Nanobody design against a bacterial acylphosphatase

The target, a bacterial acylphosphatase, has this sequence: MKRFRCYFSGRVQGVGFRFYVERAALGFPGLTGFVRNLADGRVEVVAEAEGPVLDAFLEALRGGDLGRNVRRLEVLEEKATGAFADFRITF

The starting nanobody has this sequence: QVQLQESGGGLVQAGGSLRLSCAASGRTDSLYARGWFRQAPGKEREFVAAVDQRPPVFYYADSVKGRFTISRDNAKNTVFLQMNSLKPEDTAVYYCAGWERPRASSFFSNPDYWGKGTQVTVSS

The predicted pose of the binder on its target:
């Protein structure tokens, strides 16, 4: 069980990107966390799952319809805490 | 076949900075990502940072967040690790690593290529 904290830059706000992330997360049972817009124009995704699941989730986001909107992605590995019951859009 | 050559290691006081370089040669167009691992005495080799060759994705271990920055110079087939605010616990052999294939698996494990390593020693 790991946690990724991800920062997406590019054309990622105002284009349905948070819904896109939430839909992708539904394809990964047991993946929990949140997605939100940041004031600086980035989107933050925090996800907890087994390492291979997290990697597949990120590849799904990069390869899907809005993946080409992403100019830059930073991924930070953190300790998982089990803090999330599901995956949600938040504020 | 890809060869990776590290440089820039050395001895530095705590709070100081070092910049590591890793030049790639050979079939460098086959690399999807390059990065850095480190191994302290008596410990397993651990991931530090990586950068993807597609639209750039930058990966960092939590232990180096905000202090280390990976960058690349594609014209020279070189990646860099800028290490700031160094601590004694950063003392390790730093290895350049390369991955040939995009994977569902994490870039935090299973590189296809390794450099020979360069020693970084941070004195208190």
């Amino acid at each position: 069980m790991k946690r990724f904290r991800c920062y997406f830059s590019g054309r990622v706000q105002g284009v349905g990107f948070r819904f896109y992330v939430e839909r992708a997360a539904l394809g990964f049972p047991g993946l929990t966390g949140f997605v939100r817009n940041l004031a600086d124009g980035r989107v933050e995704v925090v996800a907890e799952a087994e390492g291979p699941v997290l990697d597949a989730f990120l590849e799904a986001l990069r390869g899907g319809d809005l993946g080409r909107n992403v100019r830059r992605l930073e991924v930070l590995e953190e300790k998982a805490t089990g803090a999330f019951a599901d995956f949600r859009i938040t504020f | 076949q890809v060869q990776l050559q590290e440089s820039g290691g050395g001895l530095v006081q705590a709070g100081g900075s070092l910049r590591l370089s890793c030049a790639a040669s050979g079939r460098t167009d086959s690399l999807y990502a390059r990065g850095w691992f480190r191994q302290a005495p008596g410990k397993e080799r651990e991931f530090v940072a990586a950068v993807d060759q597609r639209p750039p994705v930058f990966y960092y271990a939590d232990s180096v967040k905000g202090r280390f920055t990976i960058s690349r110079d594609n014209a020279k087939n070189t990646v860099f690790l800028q290490m700031n605010s160094l601590k004694p616990e950063d003392t390790a052999v730093y290895y350049c690593a390369g991955w040939e294939r995009p994977r569902a698996s994490s870039f935090f494990s299973n590189p296809d290529y390794w450099g020979k390593g360069t020693q970084v020693t941070v004195s208190s």

The target site combines strand residues (Lys2, Phe4 and Arg71 through Glu78) with helix residues (Gly51, Pro52, Asp55 and Arg62). At the start, the binder's CDR2 and adjoining framework form backbone hydrogen bonds with target Leu73 and Val75, while CDR3 reaches target Phe4 and Glu77. Numbering is sequential along each chain, not by an antibody scheme.

All structures and outcomes here are computed, and none is measured. Each design is compared with the template, the best design so far, and every replacement is in the binder.

What does Arg54→Trp in CDR2 do? Predicted binding is reduced. The arginine only grazes target Arg62, and with tryptophan the binder cannot be placed confidently. So faint an original contact does little to explain the loss.

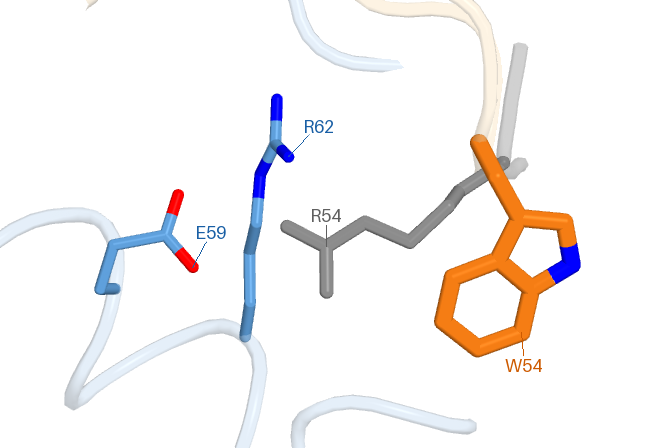
Arg54→Trp beside target Glu59 and Arg62, with the old side chain gray, the new one orange and target residues blue. Throughout, dashed lines are the polar contacts of just the one model drawn; the text counts only contacts that most of the models share.

How does Ser105→His in CDR3 fare? It scores about level with the template, which stays. Serine just brushes target Asp55 and histidine makes no lasting contact, so little seems to be at stake in this pose.

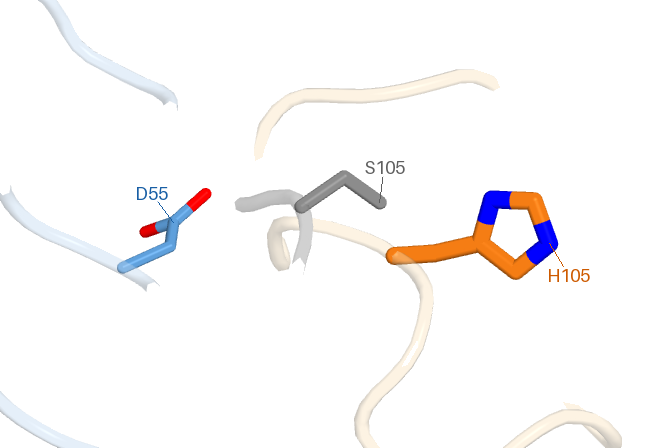
Ser105→His near target Asp55.

What follows from Asp52→His in CDR2? The design scores below the template. Aspartate forms a salt bridge with target Arg62, whereas the histidine variant has no reliable pose. Losing the negative partner for that arginine is the likely cause.

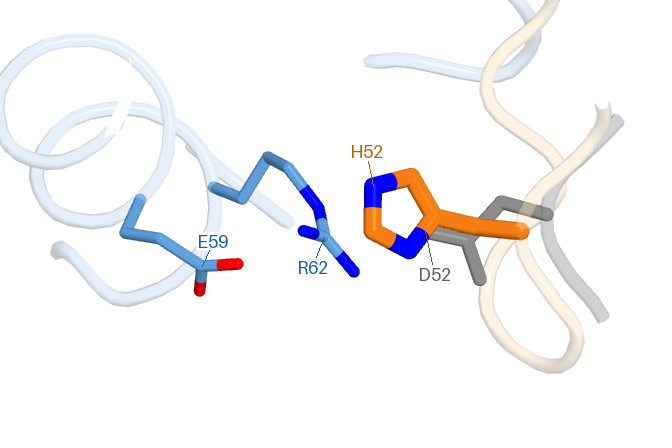
Asp52→His with target Glu59 and Arg62.

What about Phe107→Ile/Phe108→Glu in CDR3? Predicted binding is reduced, and the binder's placement becomes uncertain. Phe107 has no steady target contact, but Phe108 packs against target Phe4 and Glu77. Glutamate would remove that ring and bring like charges together, though the paired replacements cannot be judged separately.

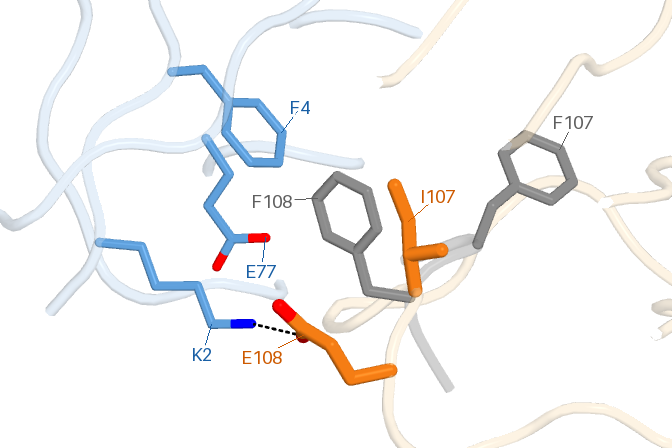
Phe107→Ile/Phe108→Glu with target Lys2, Phe4 and Glu77.

How does Val57→Gln in CDR2 compare? It scores below the template, with no dependable pose. Valine rests against target Arg62 and Leu73, and its compact, nonpolar side chain probably fits there better than a longer, polar one.

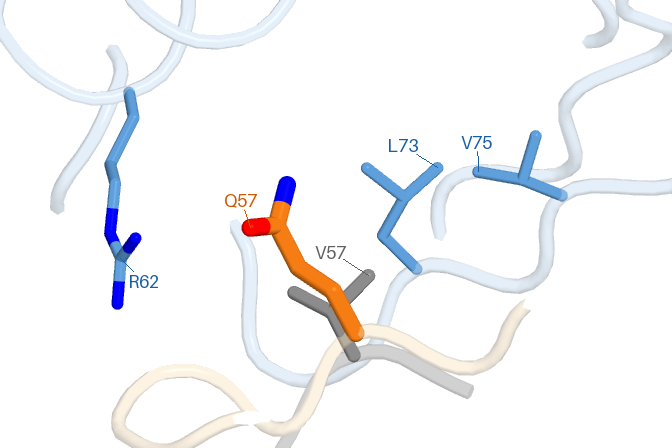
Val57→Gln with target Arg62, Leu73 and Val75.

What happens with Phe108→Lys in CDR3? Predicted binding is reduced, and the model settles on no convincing complex. Lysine could in principle pair with target Glu77, but that apparently cannot substitute for the ring packed against target Phe4.

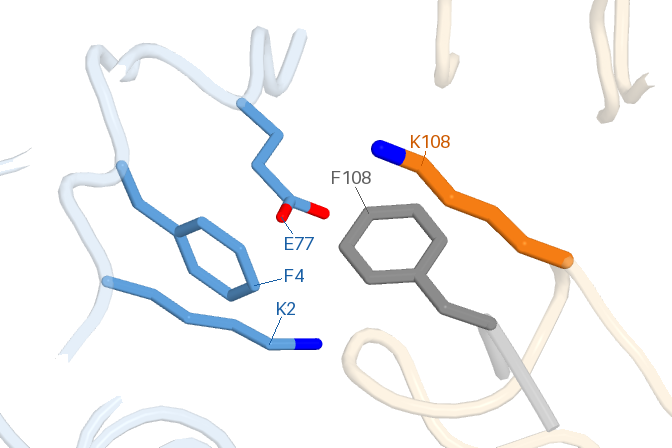
Phe108→Lys with target Lys2, Phe4 and Glu77.

What is the effect of Trp99→Phe in CDR3? Predicted binding is greatly improved, and this becomes the template. Neither ring touches the target steadily. Elsewhere, binder Ala104 gains packing against target Phe4 and binder Ser105 a backbone hydrogen bond to target Lys2, although binder Lys65 nears the like-charged target Arg42. The smaller ring may act indirectly, by letting CDR3 settle differently.

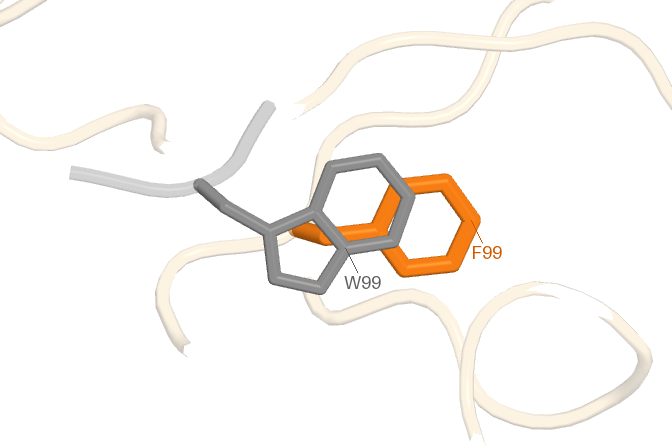
Trp99→Phe, with no target residue close enough to be drawn.

How does Pro56→Asp/Ala104→Pro, spanning CDR2 and CDR3, perform? It scores above the template, and both replacements are carried forward. Pro56 by now hardly reaches target Leu73, while aspartate makes a backbone hydrogen bond with it and packs against target Arg71. Pro104 keeps alanine's contact with target Phe4 and trades a backbone hydrogen bond to target Asp55 for packing against Asp55 and Leu58.

Backbone hydrogen bonds from binder Pro55 to target Arg62 and binder Ser105 to target Lys2 are lost. Better strand pairing and a stiffer, more closely packed CDR3 could each outweigh this.

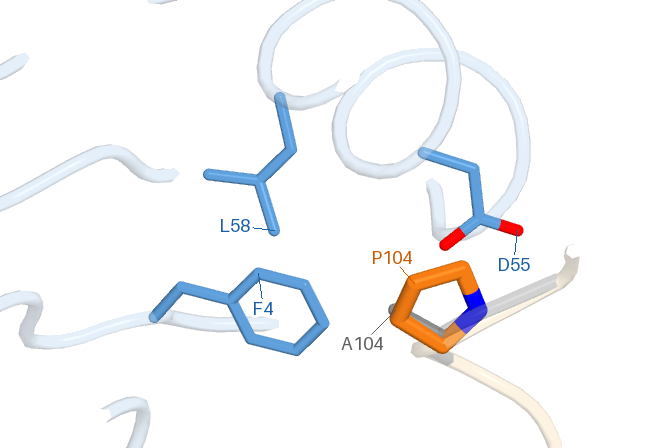
Ala104→Pro with target Phe4, Asp55 and Leu58.

What comes of Arg54→Thr/Ser105→Gln, in CDR2 and CDR3? Predicted binding is sharply reduced. Threonine exchanges arginine's like-charge contact with target Arg62 for a backbone hydrogen bond, which looks harmless. Ser105, however, now hydrogen-bonds to target Asp55 through both backbone and side chain. Glutamine loses these bonds, keeping the packing against target Lys2 and Gly51 and adding Pro52. Binder Asp62 and Phe108 also leave target Leu76. The lost serine bonds are a plausible cause, though this pair cannot establish it.

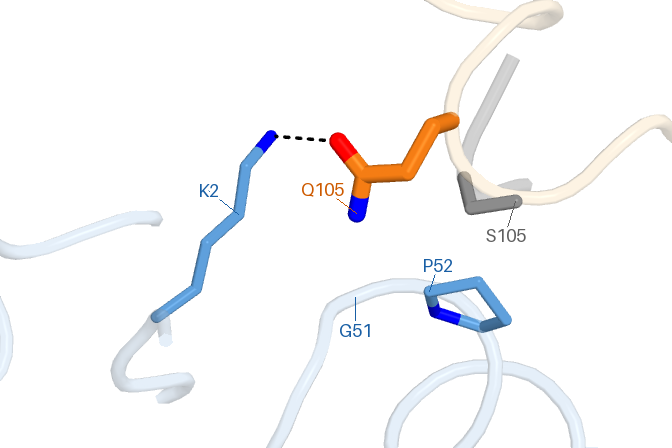
Ser105→Gln with target Lys2, Gly51 and Pro52, the old binder laid onto the new pose.

Where does Val57→Ser/Tyr59→Ala in CDR2 land? It scores far below the template and yields no trustworthy pose. Valine packs against target Arg62 and Leu73, and tyrosine against target Val75. Shrinking both presumably strips nonpolar cover from the paired strands.

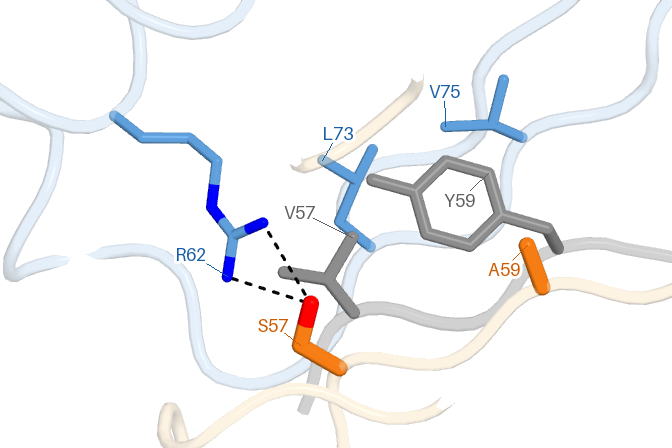
Val57→Ser/Tyr59→Ala with target Arg62, Leu73 and Val75.

What does Ser105→Lys in CDR3 do? Predicted binding is greatly reduced. Despite its opposite charge, lysine scarcely meets target Asp55, and serine's hydrogen bonds and packing disappear. The pose shifts: binder Tyr60 gains contacts with target Leu76 and Glu77, but binder Pro104 and Phe108 both leave target Phe4. Position 105 seems to need a small residue once CDR3 sits closely, which would explain why histidine is tolerated in the starting design.

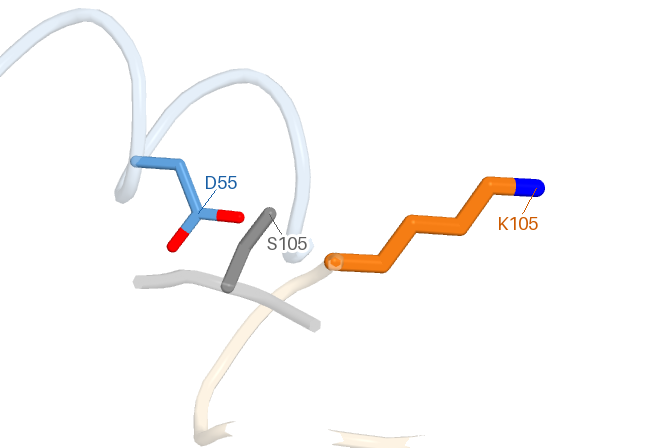
Ser105→Lys near target Asp55, the old binder laid onto the new pose.

How does Pro55→Glu/Pro111→Ala, in CDR2 and CDR3, compare? Predicted binding is improved, and this is the new template. Glutamate forms a salt bridge with target Arg62 where proline has no steady contact, while position 111 makes none before or after. Binder Arg54 loses its like-charge contact with that arginine, and binder Ser105 gains a hydrogen bond to the backbone of target Gly51, though binder Asp62 leaves target Leu76. The charge pairing is an attractive explanation, but alanine may contribute too.

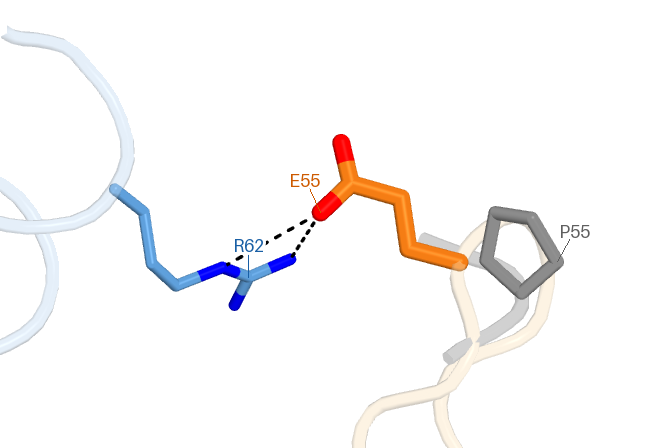
Pro55→Glu with target Arg62.

What results from Asp56→Phe/Tyr59→Trp in CDR2? The design scores far below the template. Phenylalanine keeps the backbone bond with target Leu73 and adds packing against target Arg62, Val70, Arg71 and Arg72. Tryptophan, like tyrosine, lies against target Val75. Yet binder Asp52 and Glu55 lose their salt bridges to target Arg62, and binder Pro104 leaves target Phe4. The added bulk appears to displace more valuable interactions.

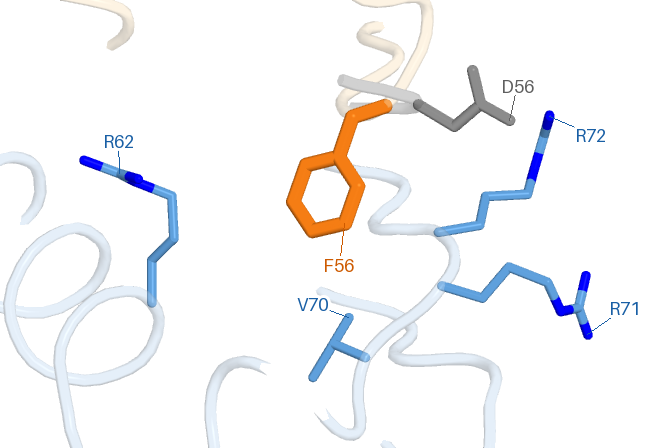
Asp56→Phe with target Arg62, Val70, Arg71 and Arg72.

What about Ser30→Ile/Arg103→Lys, in CDR1 and CDR3? Predicted binding is essentially unchanged, and the template stays. Neither residue at position 30 holds a target contact, and lysine, like arginine, only skims target Asp55.

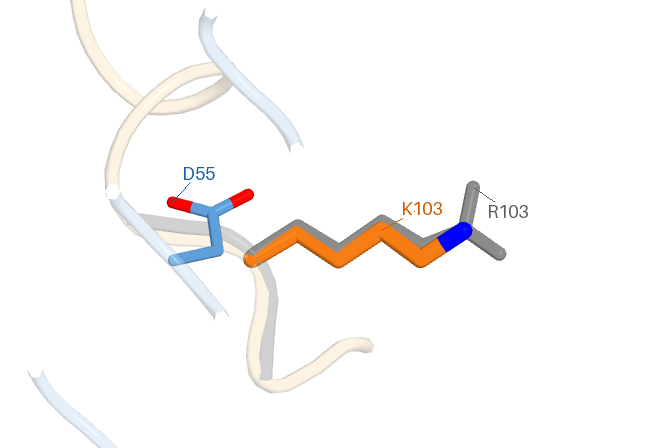
Arg103→Lys near target Asp55.

How does Tyr59→Pro in CDR2 fare? It scores far below the template, and no confident placement emerges. Proline removes the ring that packs against target Val75. It may also distort the strand between binder Phe58 and Tyr60, whose backbones both bond to that valine.

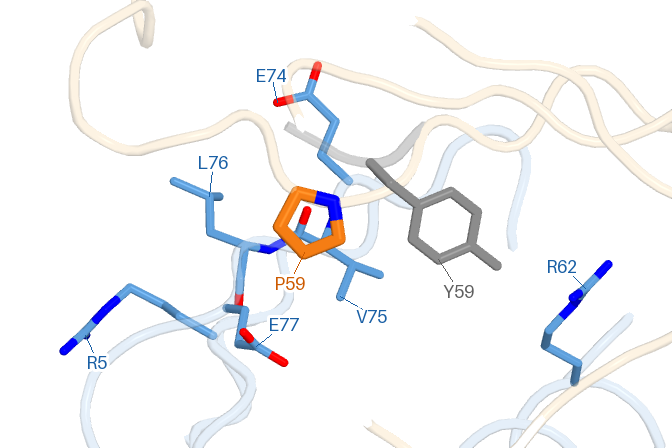
Tyr59→Pro with target Glu74, Val75 and Leu76, the variant laid onto the earlier design's pose.

What follows from Val57→Leu/Arg103→Asn, in CDR2 and CDR3? Predicted binding is reduced. Valine here touches only target Leu73, while leucine also reaches target Arg62. Asparagine stays as marginal to target Asp55 as arginine. Binder Asp56 gains packing against target Arg72, but binder Asp52 loses its salt bridge and binder Pro104 its contact with target Phe4. Leucine may crowd the target arginine, although its effect is not isolated.

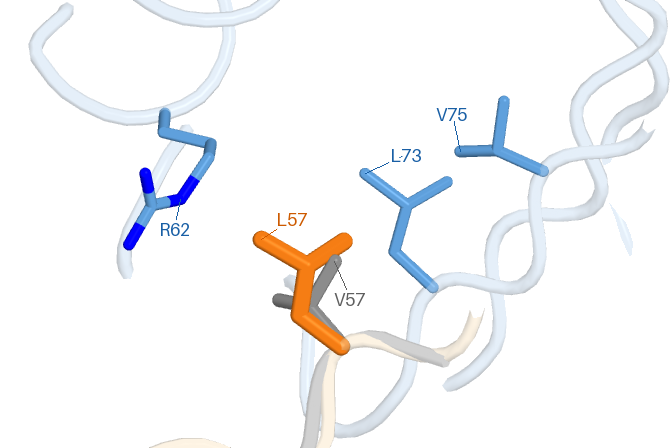
Val57→Leu with target Arg62, Leu73 and Val75.

What is the effect of Glu55→Asn/Phe108→His, in CDR2 and CDR3? The design scores below the template. Neutral asparagine gives up the salt bridge to target Arg62, against which binder Val57 now packs. Histidine retains phenylalanine's contact with target Glu77 but loses Phe4 and Leu76. Either loss could account for the decline.

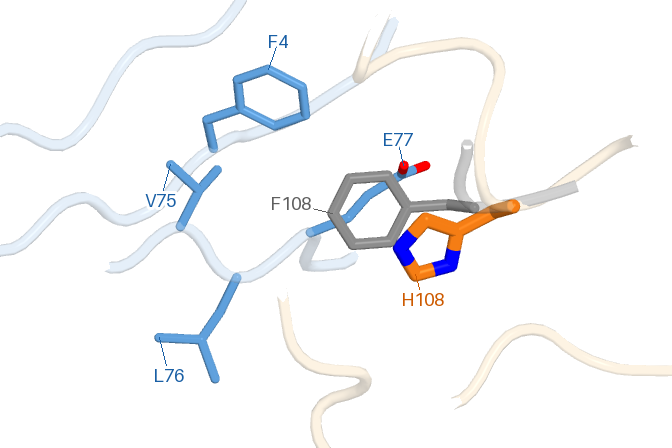
Phe108→His with target Phe4, Val75, Leu76 and Glu77.

The best design overall carries Pro55→Glu/Pro56→Asp/Trp99→Phe/Ala104→Pro/Pro111→Ala. It scores far above the start and has a confidently predicted interface.

Its sequence is: QVQLQESGGGLVQAGGSLRLSCAASGRTDSLYARGWFRQAPGKEREFVAAVDQREDVFYYADSVKGRFTISRDNAKNTVFLQMNSLKPEDTAVYYCAGFERPRPSSFFSNADYWGKGTQVTVSS

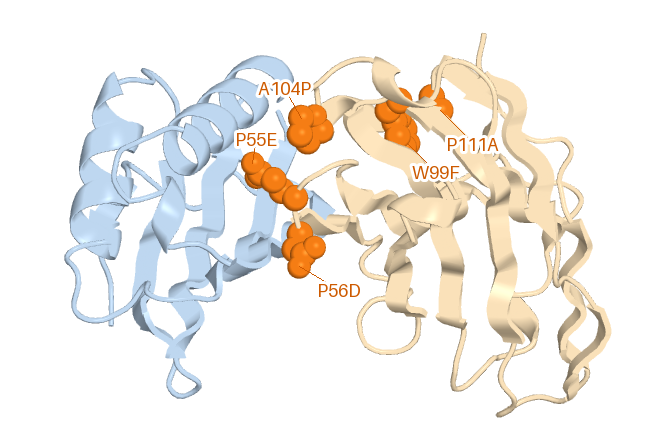
The whole final complex, with the target pale blue, the binder pale orange and side chains that differ from the start as orange spheres.

The predictions favor a binder that pairs its backbone with target Leu73 and Val75 through positions 56, 58 and 60, supported by compact, nonpolar Val57 and aromatic Tyr59. They favor acidic residues at 52 and 55 facing target Arg62, which also hydrogen-bonds with binder Tyr32. In CDR3, the preferred arrangement has Pro104 and Phe108 against target Phe4, small Ser105 bonding to target Gly51 and Asp55, and phenylalanine rather than tryptophan at 99.

The same predictions argue against charged or polar residues at 57 and 108, long side chains at 105, proline at 59, and CDR2 bulk that costs the salt bridges to target Arg62.